Client: A lone histidine sits beside a cluster of methionines at this site on ClpS, the adapter protein of the ATP-dependent Clp protease. What does a minibinder need there?

The target is: MVMVVNTSSPSPGGAAVIEKQSERVRKRSPRYKVLLHNDPVNTMEYVVTTLQQVVPQLSEQDAMAVMLEAHNTGVGLVIVCDLEPAEFYCETLKAKGLTSTLEPES

The starting binder is: SMTIVQQLAALLLNSADDIRARRVGEGIGFLRMIQRLVAENPGDPLPPAAARRVEQYLAEFAERERREQ

This is the structural model for those sequences.
Amino acid sequence: MVMVVNTSSPSPGGAAVIEKQSERVRKRSPRYKVLLHNDPVNTMEYVVTTLQQVVPQLSEQDAMAVMLEAHNTGVGLVIVCDLEPAEFYCETLKAKGLTSTLEPES
Amino acid sequence: SMTIVQQLAALLLNSADDIRARRVGEGIGFLRMIQRLVAENPGDPLPPAAARRVEQYLAEFAERERREQ
């Protein structure tokens, strides 16, 4: 049988993922919004670069958009994630002098 | 909703006092960041008035740099 590659690629991977997902779903905490508030003290450039340092999956464009949202409306959405990483992001942003809070996604 | 380039254009046109109040290096750095982001969105360029304002701010910062040693 030359098709050894297909034994673990398409369908079984999905089944294994579903099994692990089921266990996680039963224990899963709700998701949280990490929020950035308007900042009258720090420069816009500092805010953008700091967002990327703390949350490296944000592109420069993403971080600029978050900063502009906070500037224009009072609050910007940084990221939605599980509680533990959300707490890490929020505390780290605060440690770098930004104003950040958490709230449940829904 | 507004694109990021449209939001940057509004900022450039409506927040002149905030932009001008920056220290020279910070002001230039921020304007260069804006220019880079606009260049990454070639299908959505800055309106001409906002583009002129970028050049005006950069010229003002260059003049301040000469005066500040």

Consultant: We can compare variants, each made from and judged against the best design so far. Every structure and binding effect here is computed, not measured.

Client: Can the L8E/F30L variant out-bind the starting design?

Consultant: No, it is predicted to fall short. Neither design docks convincingly, so contacts cannot explain why, and the effects of the helix 1 and helix 2 mutations cannot be separated.

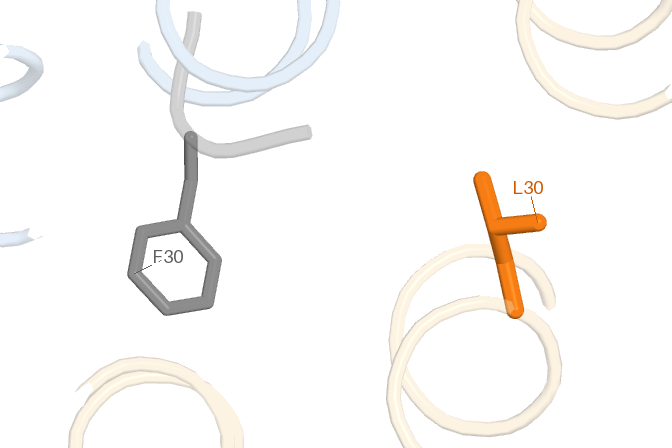
F30L, with the old binder laid onto the new pose, the old side chain gray and the new orange; target residues, blue in close-ups, are too distant to appear. Dashes in these pictures mark polar contacts in a single prediction; the description keeps to bonds found in a majority of the models.

Client: Is D18E/R22F an improvement or a regression?

Consultant: A large predicted improvement, and we keep both mutations. The binder now has a defined pose. Its Glu18, in helix 1, rests against target Met44 and hydrogen-bonds to His71, while its loop residue Phe22 covers target Thr43 and Met44. Longer reach and an aromatic face may both help, but neither is tested alone.

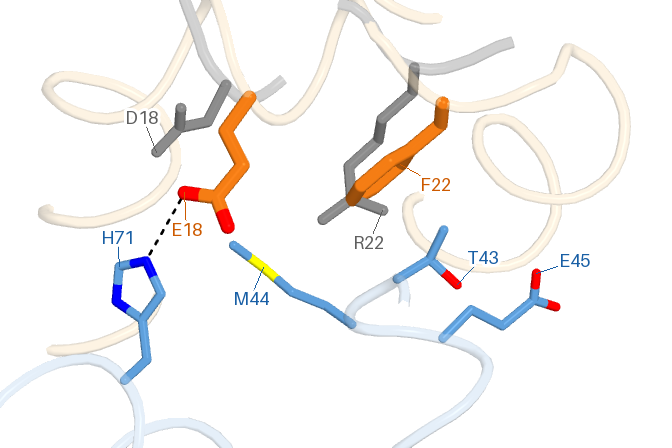
D18E/R22F with target Thr43, Met44, Glu45 and His71.

Client: Suppose someone swaps in M33F. Is that an upgrade?

Consultant: No, a steep downgrade in the predictions. Binder Met33, in helix 2, fits among target Glu45, Val48 and Met64, whereas phenylalanine leaves no reliable pose. A rigid ring probably cannot fit where the flexible chain does.

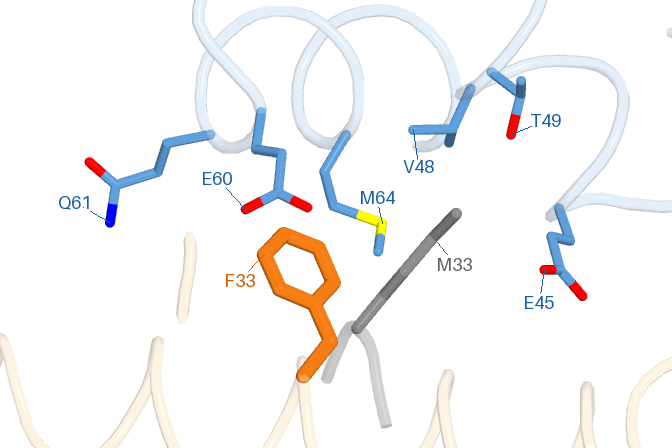
M33F with target Glu45, Val48, Glu60 and Met64.

Client: Evaluate E18Q: better, worse or equivalent?

Consultant: A worse binder, as modelled. Gln18 only grazes target Met44 and His71, giving up glutamate's packing and hydrogen bond. The neutral amide may be a poorer partner for the histidine.

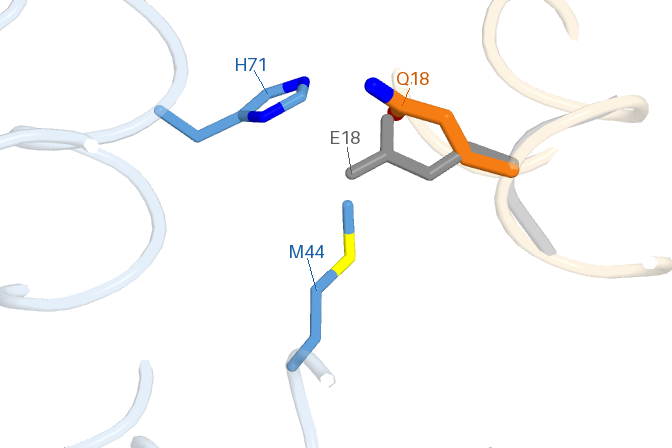
E18Q with target Met44 and His71.

Client: Can E18H out-bind the best design so far?

Consultant: No, it is expected to fall far short. His18 leans on target His71 but loses both the hydrogen bond and the Met44 contact, so merely touching the histidine seems insufficient.

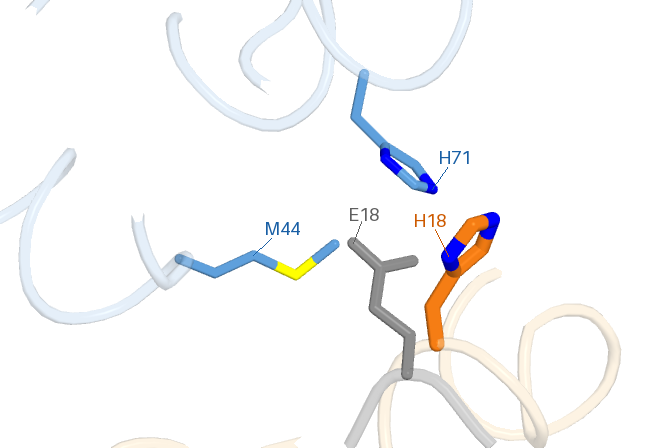
E18H with target Met44 and His71.

Client: Is L37I an improvement or a regression?

Consultant: A computed improvement, and it carries forward. Both side chains at this helix 2 position lie against target Glu60, Gln61 and Met64, so the contacts do not explain the gain. Branching nearer the backbone may give a snugger fit.

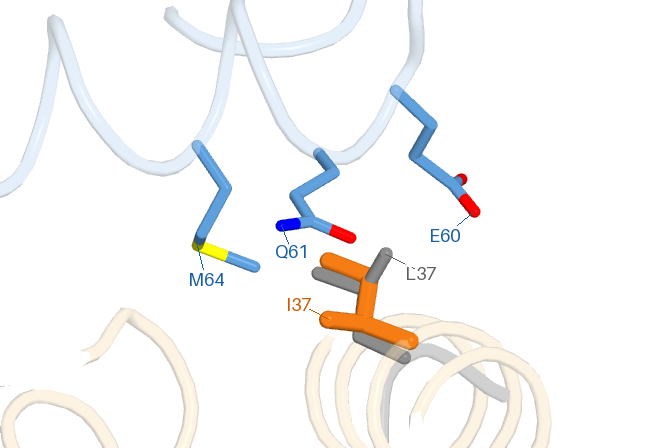
L37I with target Glu60, Gln61 and Met64.

Client: Would swapping in E18M be an upgrade?

Consultant: No, the prediction is more of a wash, so Glu18 stays. Methionine loses the hydrogen bond to target His71 but still lies against Met44. Glutamine and histidine both give up that packing, which suggests that nonpolar contact can make up for the bond.

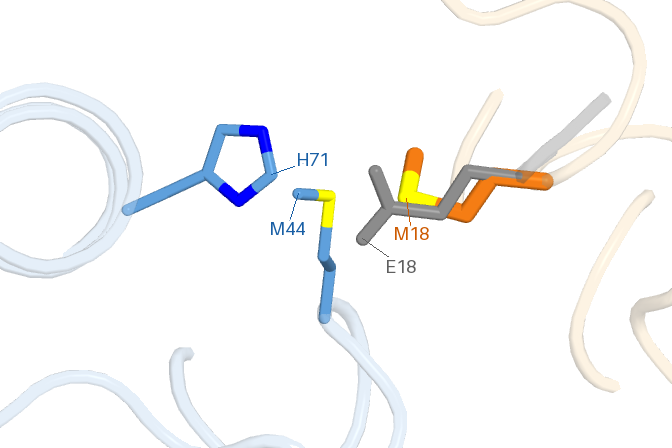
E18M with target Met44 and His71.

Client: How does I4Y rate: better, worse or equivalent?

Consultant: Far worse in predicted binding. Binder Ile4, in helix 1, sits on target Gln61, Met64 and Ala65. Tyrosine keeps these and adds Leu68, so lost contacts are no explanation. Its bulk or its hydroxyl may suit the patch poorly.

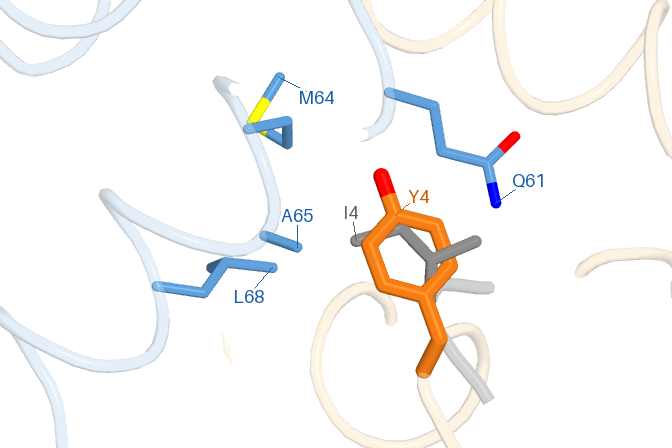
I4Y with target Gln61, Met64, Ala65 and Leu68.

Client: Can G29R beat the best design so far?

Consultant: Yes, it is predicted to, and we keep it. Gly29, in binder helix 2, hardly reaches target Glu45, while arginine lies along it and forms a salt bridge. Binder Glu26 also gains a hydrogen bond to target Thr43. Pairing with the acid plausibly drives the gain.

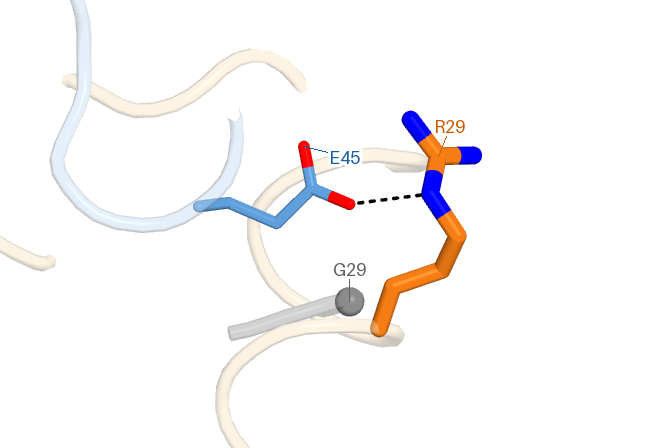
G29R with target Glu45.

Client: Is L8R a step forward or back?

Consultant: A long step back, as computed. Binder Leu8 nestles against target Met64 and Leu68, and with arginine the docking becomes uncertain. Burying a charge on that greasy patch is likely costly.

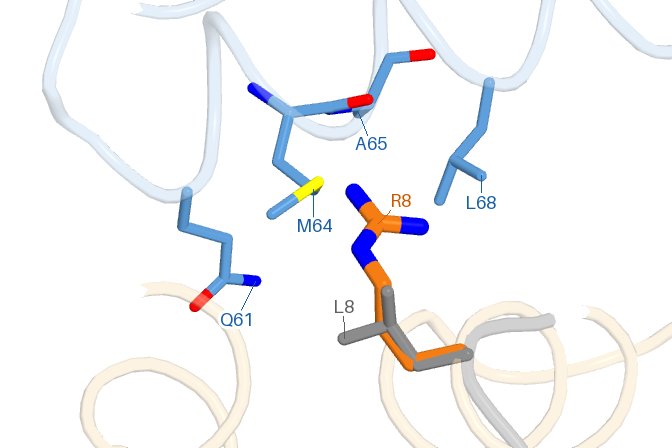
L8R laid onto the earlier design's pose, with target Gln61, Met64, Ala65 and Leu68.

Client: Suppose I37Q goes in. An upgrade?

Consultant: No, a large predicted downgrade. Glutamine still meets target Gln61 and Met64 and now hydrogen-bonds to Glu60. However, binder Ile4 loses target Met64 and Ala65, and binder Phe30 also loses Met64. The new bond apparently cannot repay the disturbed packing.

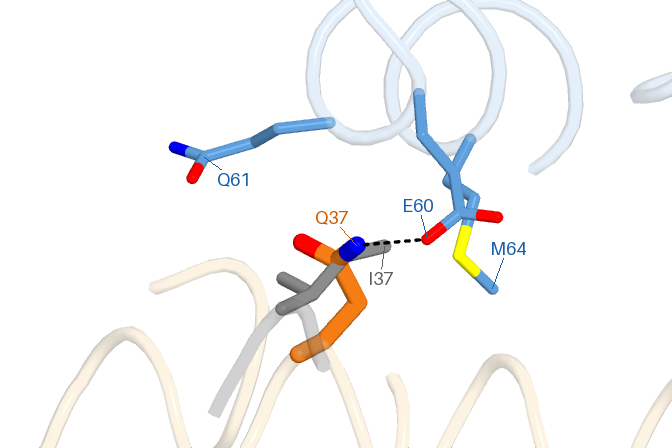
I37Q with target Glu60, Gln61 and Met64.

Client: Evaluate L8I: better, worse or equivalent?

Consultant: Equivalent as modelled, so Leu8 stays. Isoleucine holds target Met64 but releases Leu68, which binder Leu11 picks up, perhaps in compensation. Binder Met33 also slips off target Glu45.

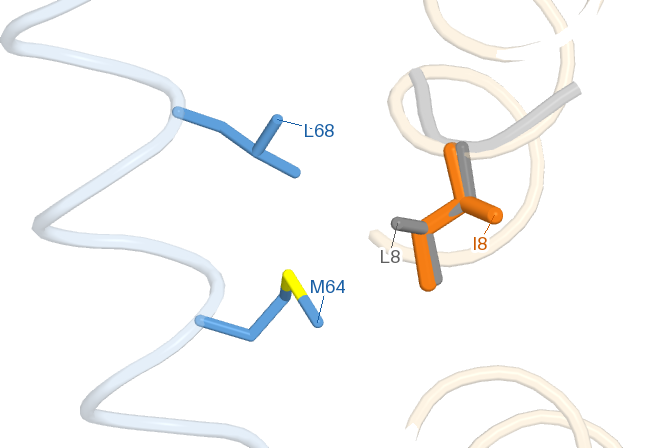
L8I with target Met64 and Leu68.

Client: Can I4L out-bind the best design so far?

Consultant: No, the prediction is a tie, and Ile4 remains. Leucine retains target Gln61 and Ala65 while losing Met64. An aliphatic chain of the same size seems acceptable where tyrosine is not.

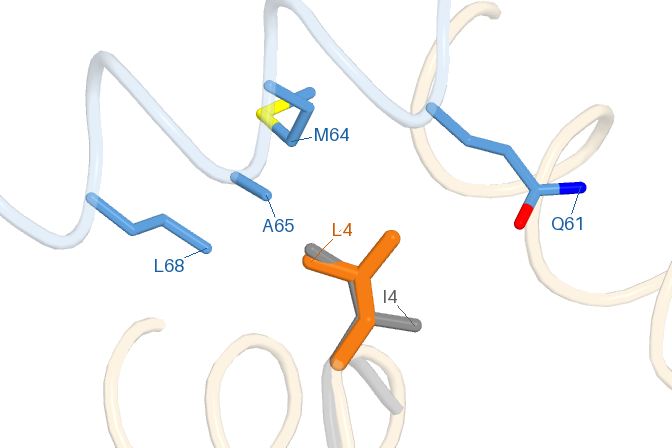
I4L with target Gln61, Met64, Ala65 and Leu68.

Client: Is R29G/I37K an improvement or a regression?

Consultant: A severe predicted regression, with no dependable pose. It removes the arginine paired with target Glu45 and puts a charge where isoleucine meets target Glu60, Gln61 and Met64. Both mutations could hurt, in unknown proportions.

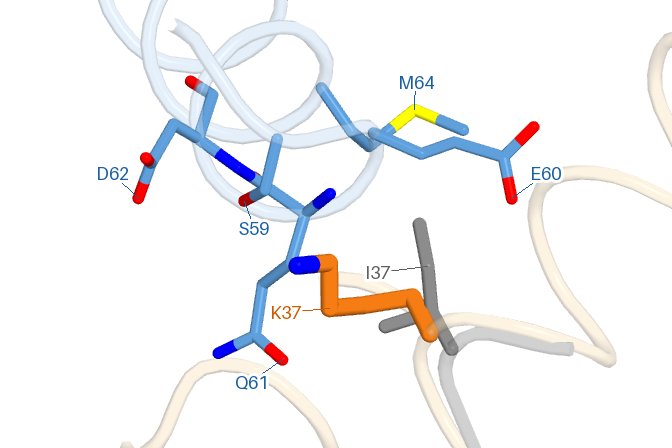
I37K, with the variant laid onto the earlier design's pose, near target Glu60, Gln61, Asp62 and Met64.

Client: Would I28R be an upgrade?

Consultant: No, it is expected to make little difference and is not kept. Neither side chain at this helix 2 position touches the target consistently, which may be why.

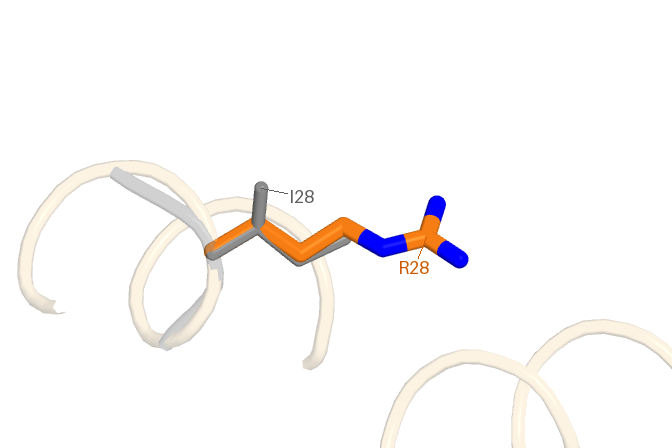
I28R, with no target residue near enough to draw.

Client: Is E26L better, worse or equivalent?

Consultant: Much worse, by prediction. Glu26, in binder helix 2, touches and hydrogen-bonds to target Thr43, though it lies near the like charge of Glu45. Leucine instead meets target Glu45, Val48 and Glu60 in a shifted pose. Binder Gln7, Leu11 and Phe22 gain target Asn72, His71 and Glu45 respectively, but binder Ile4 loses its whole patch. The hydrogen bond may help hold the binder in register.

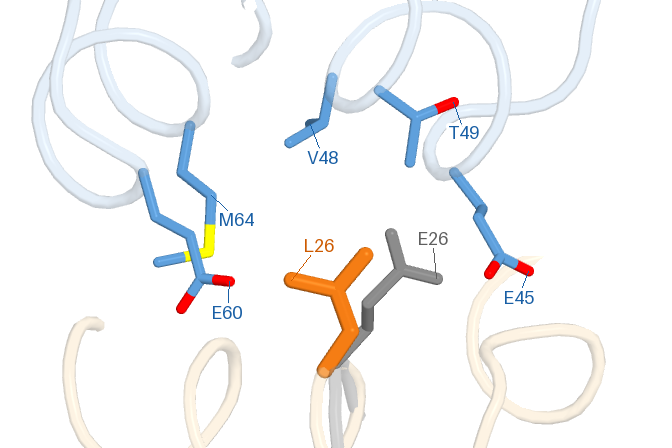
E26L, with the old binder laid onto the new pose, near target Glu45, Val48, Glu60 and Met64.

Client: Can Y57L out-bind the best design so far?

Consultant: Yes, in the predictions it can, and it carries forward. Neither residue at this helix 3 position makes lasting contact with the target, so the interface offers no explanation. An effect on the binder's own fold is possible.

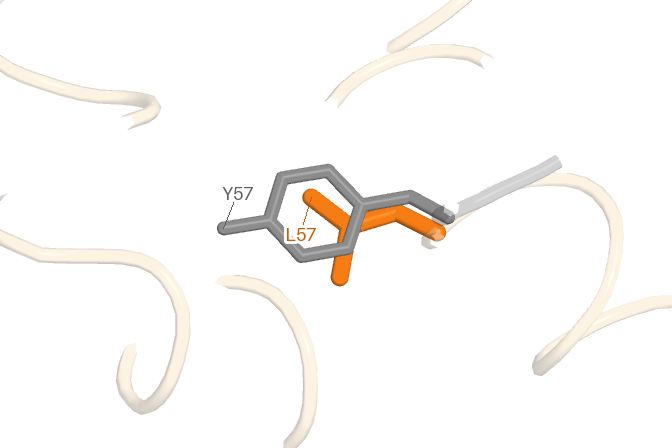
Y57L, with no target residue near enough to draw.

Client: Which design is best overall?

Consultant: The one carrying D18E/R22F/G29R/L37I/Y57L. It has a confidently modelled interface and is predicted to bind far better than the start.

Its sequence is: SMTIVQQLAALLLNSADEIRAFRVGEGIRFLRMIQRIVAENPGDPLPPAAARRVEQLLAEFAERERREQ

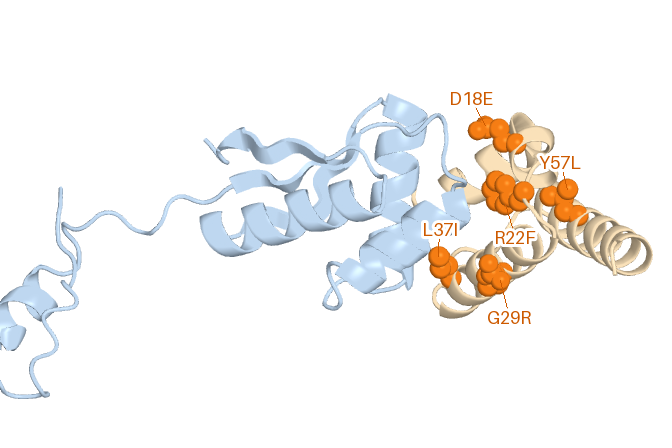
The final complex, with the target pale blue, the binder pale orange and side chains that differ from the start as orange spheres.

Client: So what does this target want from a binder?

Consultant: The predictions favor nonpolar cover for its methionines. Binder Ile4, Leu8, Phe30, Met33 and Ile37 surround target Met64, while binder Leu11, Phe22 and Phe30 cover target Met44. Leucine and isoleucine serve about equally at binder positions 4 and 8, isoleucine is preferred at 37, and methionine beats phenylalanine at 33.

Around that core, they favor matched polar partners: binder Arg29 for target Glu45, and binder Glu26 for target Thr43. Binder position 18 takes glutamate, whose partner in the final design is target His71, or methionine, which lies against target Met44. Binder Arg36 forms a salt bridge with target Glu60, and binder Asn41 hydrogen-bonds to target Gln61, though no variant tests either. Away from the interface, leucine is preferred to tyrosine at binder position 57.

The predictions argue against bulky rings at binder positions 4 and 33, charged or polar side chains at 8 and 37, glutamine or histidine at 18, and trading the hydrogen-bonding glutamate at 26 for leucine.